# Side-chain edits in a minibinder against an SRPBCC family protein

The target is an SRPBCC family protein from Actinomycetes.

Target sequence: MATVRVEATISVAAHRVWDAVADVGAVHRRLLPGRVANARIEGDIRILTMPDGSQIRELIVSIDHSLRRMAYTVVEGQRLPLAYHHAAFQVFDDGERCRLVWLTDVLPHAMEAAVRARVERGIAEIAQTLEAGDA

Starting minibinder: MSAEERAERLQSRIVKNLKDLEFFKEARIEFDELMEELKRQGKFKEVKLAKAVFEELADEVDYKNN

Folding the sequences together gives this model.
Amino acid sequence: MATVRVEATISVAAHRVWDAVADVGAVHRRLLPGRVANARIEGDIRILTMPDGSQIRELIVSIDHSLRRMAYTVVEGQRLPLAYHHAAFQVFDDGERCRLVWLTDVLPHAMEAAVRARVERGIAEIAQTLEAGDA
Amino acid sequence: MSAEERAERLQSRIVKNLKDLEFFKEARIEFDELMEELKRQGKFKEVKLAKAVFEELADEVDYKNN
């Protein structure tokens, strides 16, 4: 089993970052425009269209406004051969800034390096997008 | 140390050195040798998993250097 935790300090107020994270159908515009070409919601399922046209389906497990935590799991279309995936974003106050934490649990352990590289790139892009959009 | 463990450690080192193209070139050679060792041991599922990870890391190296 592997847990990958990455964190970014974002020069945007926590409630604004949380609004973007909680707006799960807008991930392709508000968080990861370079990585996701389109996103839409069907019930509890988020459907991502990647730039190459492939689709990833994610179950939105929880959107908790009091914790400022959003959890999801990939259910179909993942390129990596994951036996298990669960991830969450959580936003914490840091004065006029905030901390965005991204936790990802995966099986098998051998997938850790690939997941780490992916989420390290992803959280940097998210921080950049949010700071540019709310600056 | 098993070939699997050596491959995992190599992949972790790649993550820490995504901008180092010379290191990645050498790592690819070592990775291929480890995959041949696993094939000789009949560990074909492990080869498939390790290659999927390596392909992702190659994409990340390309991203960091372009």
């Amino acid at each position: 089993m592997a847990t990958v935790r990455v964190e970014a300090t974002i020069s945007v107020a926590a409630h604004r970052v949380w609004d973007a994270v909680a707006d799960v159908g807008a991930v392709h515009r508000r968080l990861l425009p370079g990585r996701v070409a389109n996103a839409r919601i069907e019930g509890d399922i988020r459907i991502l269209t990647m730039p190459d046209g492939s689709q990833i389906r994610e179950l939105i497990v929880s959107i908790d406004h009091s914790l400022r935590r959003m959890a999801y799991t990939v259910v179909e279309g993942q390129r990596l051969p994951l036996a298990y995936h669960h991830a969450a974003f959580q936003v914490f106050d840091d004065g006029e800034r905030c901390r965005l934490v991204w936790l990802t649990d995966v099986l098998p352990h051998a997938m850790e390096a690939a997941v780490r590289a992916r989420v390290e790139r992803g959280i940097a892009e998210i921080a950049q997008t949010l700071e540019a959009g709310d600056a | 140390m098993s070939a699997e463990e050596r491959a995992e450690r190599l992949q972790s080192r790649i993550v820490k050195n995504l901008k180092d193209l010379e290191f990645f070139k050498e790592a690819r050679i070592e990775f291929d040798e480890l995959m041949e060792e696993l094939k000789r041991q009949g560990k074909f599922k492990e080869v498939k998993l390790a290659k999927a990870v390596f392909e992702e890391l190659a994409d990340e190296v390309d991203y960091k250097n372009n």

All structures and binding effects here are model predictions, and experiments might show otherwise.

## Trial 1: E56K

With E56K, the binder is predicted to bind more loosely. Its Glu56, on helix 3, forms salt bridges with target Arg79 and Arg118 and rests against target Ala114. With lysine, the model finds no reliable binding arrangement, probably because a positive charge now faces the arginines. The start remains the working design.

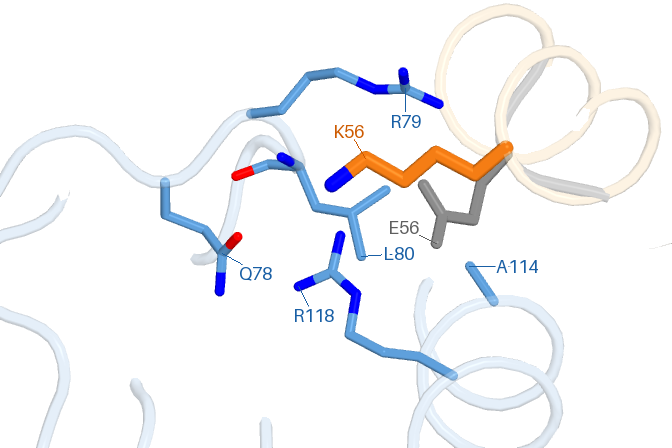
E56K overlaid on the earlier pose near target Arg79 and Arg118, with the old side chain gray, the new one orange and target residues blue. In every panel, a dashed line is a polar contact in that particular model; the description keeps to bonds found in a majority of the models.

## Trial 2: V53S

After V53S, the binder is expected to hold the target less tightly. Its Val53, on helix 3, sits against target Met111 and Ala114, whereas the serine variant cannot be placed with confidence. A polar hydroxyl likely suits this nonpolar patch poorly. The edit is dropped.

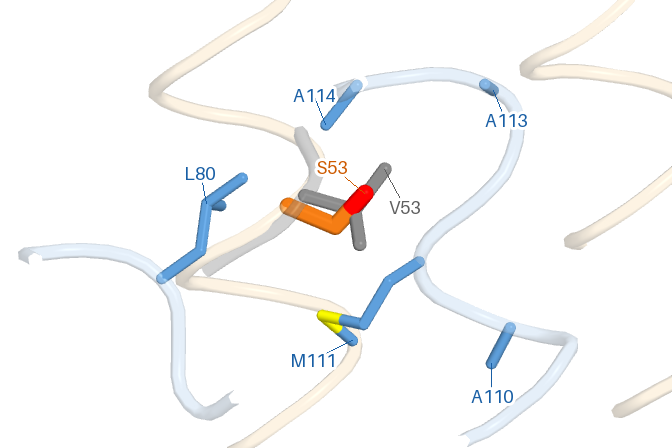
V53S overlaid on the earlier pose, beside target Met111 and Ala114.

## Trial 3: E56Y

The model suggests that E56Y leaves affinity much higher than before. Binder Tyr56 gives up the salt bridges but lies against target Arg79, Leu80, Ala114 and Arg118, and hydrogen-bonds to Arg118. The ring's broad contact plausibly outweighs the lost charge pairing, even though binder Glu60 also loses contact with target Ala117. This becomes the working design.

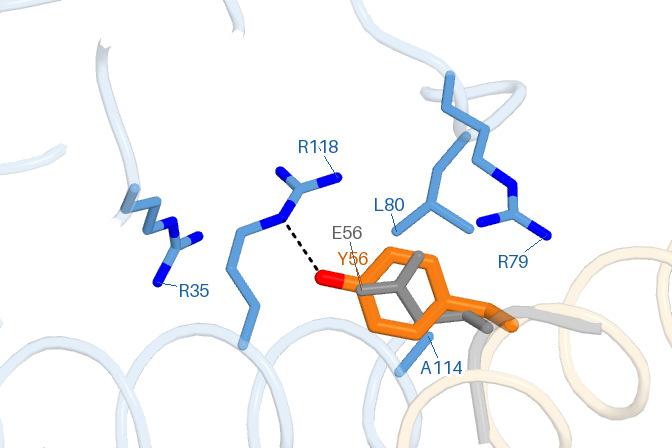
E56Y among target Arg79, Leu80, Ala114 and Arg118.

## Trial 4: S12L and Y56Q

Together, S12L and Y56Q greatly weaken predicted affinity. Binder Ser12, on helix 1, only grazes target Ala113, while binder Tyr56 is extensively engaged. No dependable complex emerges. Losing the ring is the likelier cause, but the edits are not separated, and neither is kept.

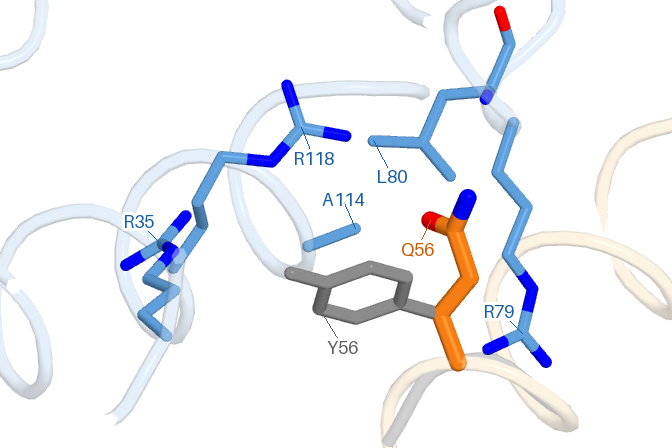
Y56Q overlaid on the earlier pose, near target Arg79, Leu80 and Arg118.

## Trial 5: E8I and D59N

The E8I and D59N edits severely compromise computed affinity. Binder Glu8 brushes target His109 and Ala110, and binder Asp59 forms a salt bridge with target Arg79. The variant's placement is uncertain. Removing negative charge near an arginine-rich surface may be costly, though either edit could be responsible. Both are dropped.

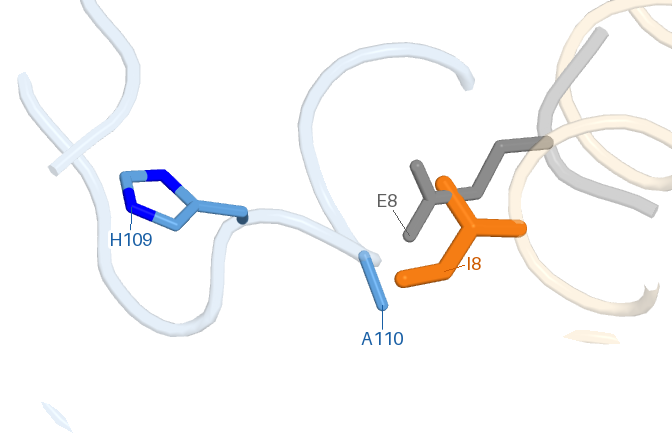
E8I beside target His109 and Ala110.

## Trial 6: Y63L

In the case of Y63L, predicted binding suffers. Binder Tyr63 leans on target Arg121 and hydrogen-bonds to target Glu125. Leucine preserves the packing but has no hydroxyl for the hydrogen bond, which may explain the decline. Tyrosine stays.

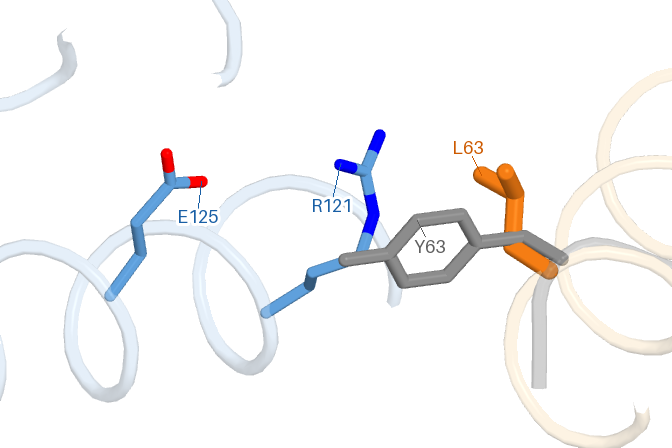
Y63L beside target Arg121 and Glu125.

## Trial 7: V53A

With V53A, the binder is predicted to bind far more tightly. Its Ala53 still touches target Met111 but lets go of target Ala114, which binder Leu57 now reaches. Binder Glu8 also gains a hydrogen bond to target His109 and packing against target Ala110. A smaller side chain that, unlike serine, remains nonpolar may let both helices settle better. This becomes the working design.

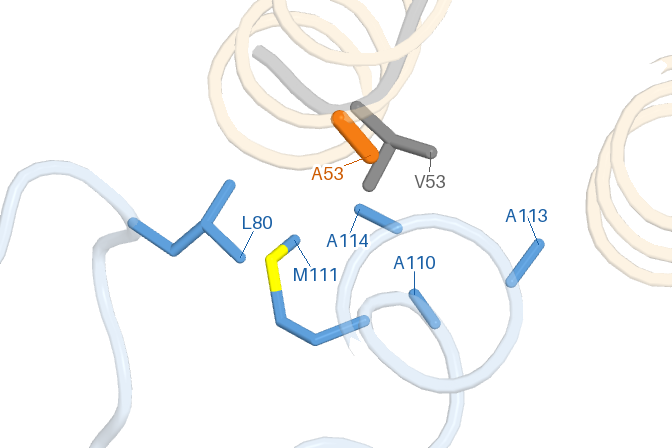
V53A near target Ala110, Met111 and Ala114.

## Trial 8: S12L and A53P

After S12L and A53P, the modelled hold on the target is far looser. Binder Ser12 skims target Ala113 and binder Ala53 meets target Met111, but the variant has no trustworthy pose. Proline probably distorts helix 3, although Leu12 may contribute too. Neither edit is kept.

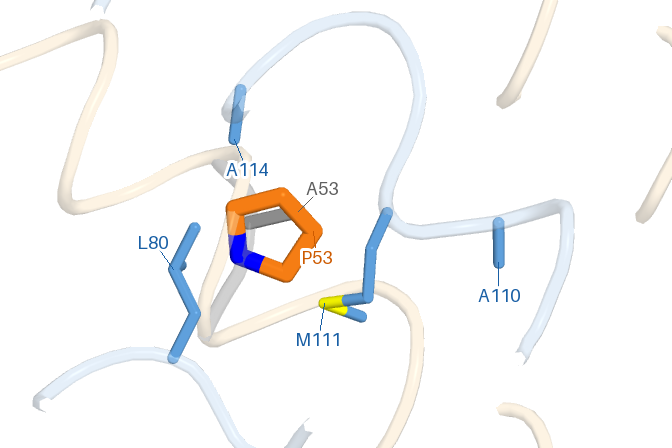
A53P overlaid on the earlier pose, near target Met111 and Ala114.

## Trial 9: A52V

The model suggests that A52V lowers affinity. Alanine and valine both contact target Pro81, but binder Leu57 loses its contact with target Ala114. The bulkier, branched valine may nudge helix 3 out of its close fit. Alanine stays.

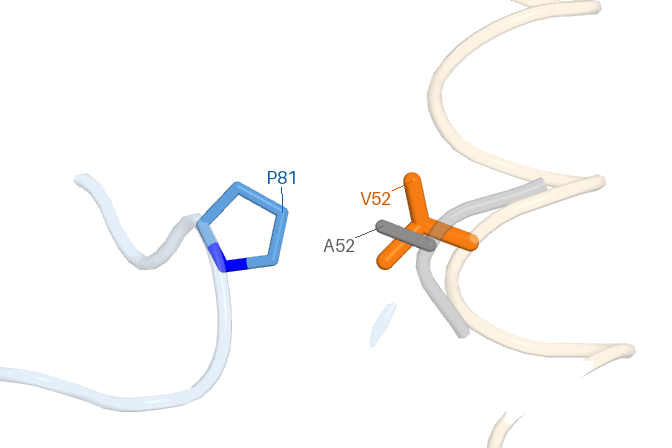
A52V beside target Pro81.

## Trial 10: Q11M

Q11M leaves predicted affinity about as it is. Either side chain on helix 1 only grazes target Ala110 and Ala113, suggesting a peripheral position. Binder Leu49 gains contact with target Pro108, to no evident benefit. The working design keeps glutamine.

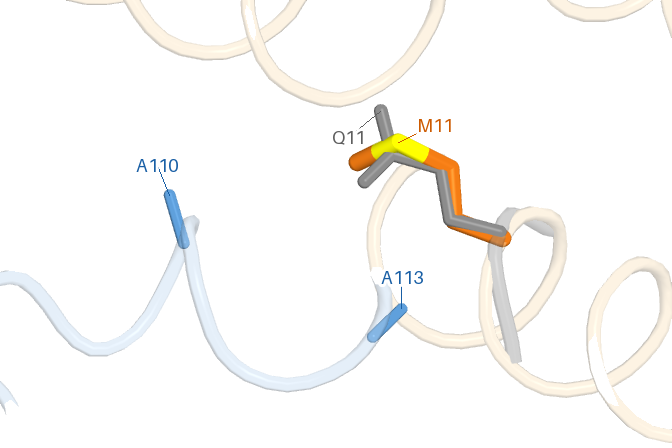
Q11M near target Ala110 and Ala113.

## Trial 11: E60V

The E60V edit sharply compromises computed affinity. Binder Glu60 forms a salt bridge with target Arg121, which valine cannot make, and the variant is not reliably positioned. This charge pair appears important, and glutamate stays.

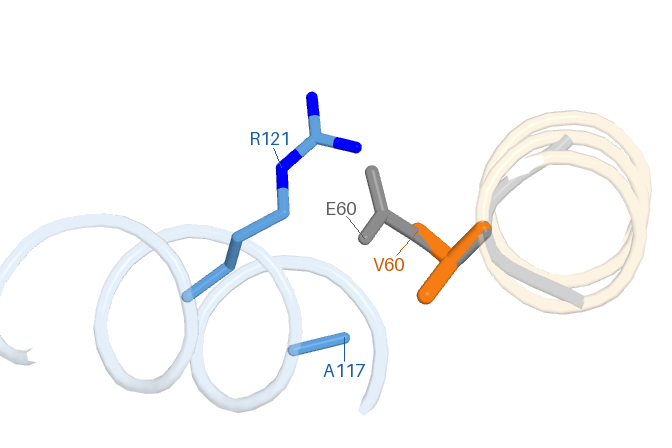
E60V overlaid on the earlier pose, near target Ala117 and Arg121.

## Trial 12: E55R

As for E55R, predicted binding suffers greatly. Binder Glu55 makes only glancing contact with target Arg79. The new arginine finds no lasting partner, and binder Leu57 loses contact with target Ala114. These small changes hardly explain so large a loss, but charge repulsion, which needs no direct contact, might. The edit is dropped.

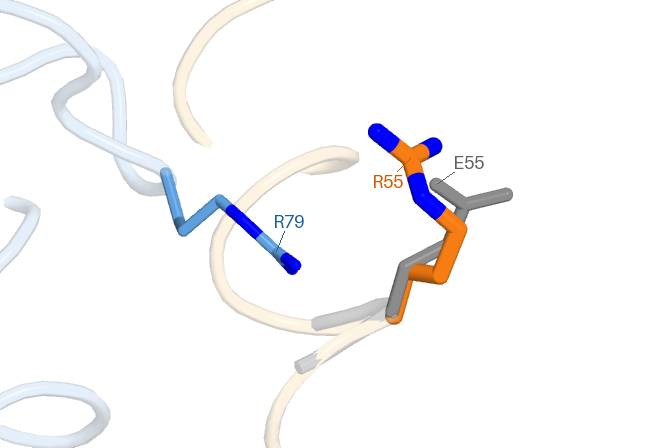
E55R near target Arg79.

## Trial 13: L49P and E60R

With L49P and E60R, the binder is expected to bind far more loosely. Its Leu49 nestles against target Pro81 and Met111, and its Glu60 pairs with target Arg121. The variant yields no convincing complex. Proline may disrupt the helix and arginine may repel its former partner, but their shares are unknown. Neither is kept.

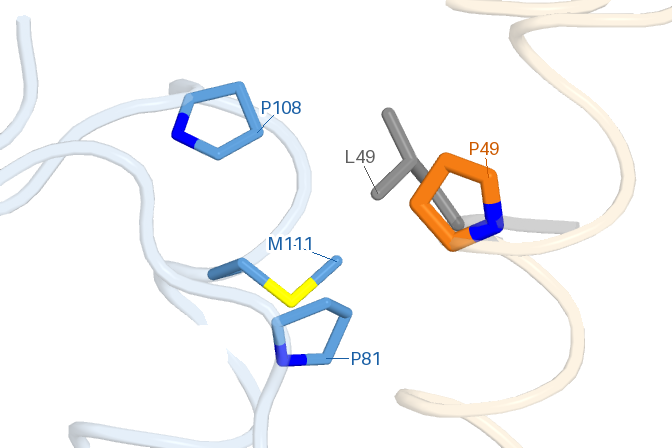
L49P overlaid on the earlier pose, near target Pro81, Pro108 and Met111.

## Trial 14: A52W and Y63S

After A52W and Y63S, the predicted grip is much weaker. Binder Ala52 abuts target Pro81, while binder Tyr63 engages target Arg121 and Glu125. The model cannot settle on a pose for the variant. Tryptophan may crowd a site that already disfavors valine, and serine may be too short to replace tyrosine. Both edits are dropped.

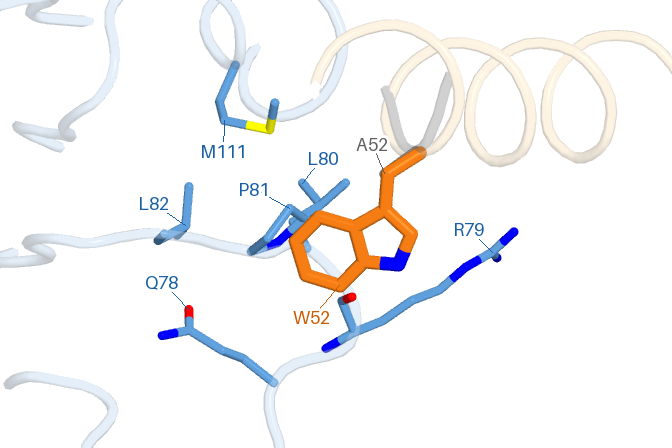
A52W overlaid on the earlier pose, near target Leu80, Pro81 and Met111.

## Trial 15: Q11L and L49I

The model suggests that Q11L with L49I leaves affinity lower. Binder Leu11 skims target Ala110 and Ala113, as glutamine does. Binder Ile49 retains target Met111 but trades target Pro81 for Pro108, and binder Glu8 loses its hydrogen bond to target His109. Altered packing at position 49 is a plausible cause, though not isolated. The working design is unchanged.

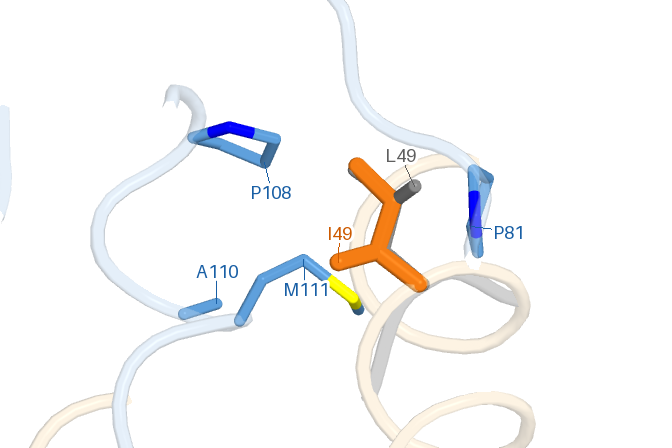
L49I among target Pro81, Pro108 and Met111.

## Trial 16: E8D and K16D

Together, E8D and K16D improve predicted affinity. Binder Asp8 stays against target His109 but loses the hydrogen bond and the contact with target Ala110. Where binder Lys16 has no stable partner, Asp16 forms a salt bridge with target Arg116, and binder Ser12 gains hydrogen bonding to that arginine, including through backbone. Engaging Arg116 may drive the gain, but neither edit is tested alone. Both enter the working design.

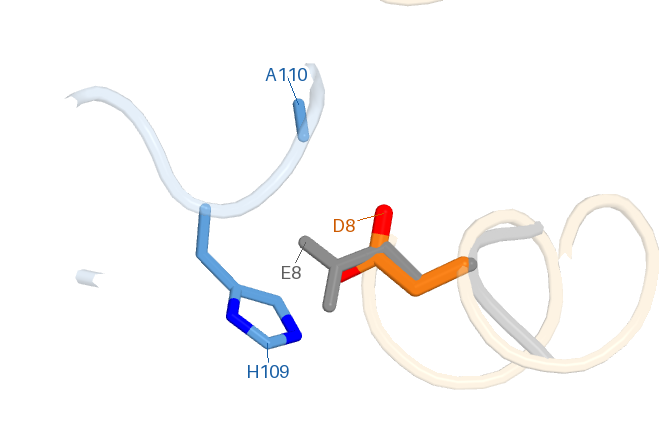
E8D beside target His109 and Ala110.

## Trial 17: Y56K

The Y56K edit heavily compromises modelled affinity. Binder Tyr56 lies against target Arg79, Leu80, Ala114 and Arg118, whereas the lysine variant again lacks a reliable pose. It likely both forfeits the ring's packing and repels the arginines. Tyrosine stays.

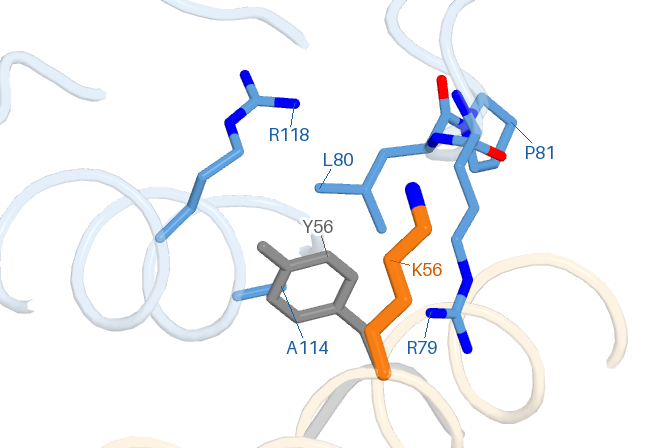
Y56K overlaid on the earlier pose, near target Arg79, Leu80 and Arg118.

## What the target wants from a binder

The best design of the series comes from trial 16. It carries E8D, K16D, V53A and E56Y, has a confidently modelled interface, and is predicted to bind far better than the start.

Final sequence: MSAEERADRLQSRIVDNLKDLEFFKEARIEFDELMEELKRQGKFKEVKLAKAAFEYLADEVDYKNN

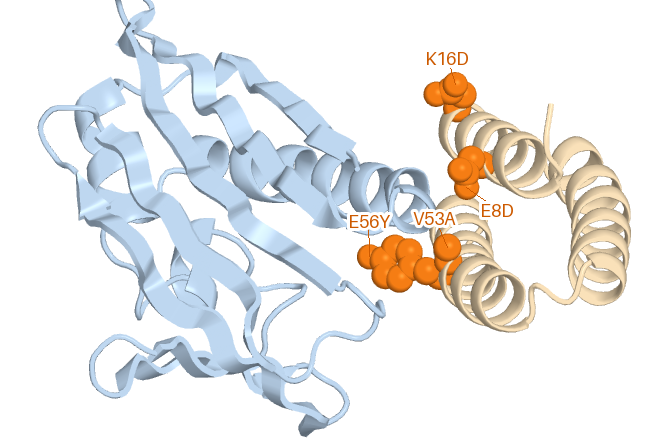
The final complex, with the target pale blue, the binder pale orange and side chains that differ from the start as orange spheres.

The predictions favor a close-fitting nonpolar center, supplied mainly by binder helix 3. They prefer Leu49 and the small Ala52 and Ala53 over the target's Pro81 and Met111 patch, and an aromatic Tyr56 against target Arg79, Leu80, Ala114 and Arg118. Binder Tyr63 is preferred to leucine beside target Arg121. Binder Val15 and Leu57 add packing around target Ala113, though neither is varied.

Around this center, the predictions favor acidic binder residues facing target arginines: Asp16 with Arg116 (also engaged by binder Ser12), Asp59 and nearby Glu55 with Arg79, and Glu60 with Arg121.

They disfavor positive charge at binder positions 55 and 56, loss of the acid at 60, extra bulk at 52 and a polar side chain at 53. Proline in helix 3 also looks unfavorable, although it appears only alongside other edits.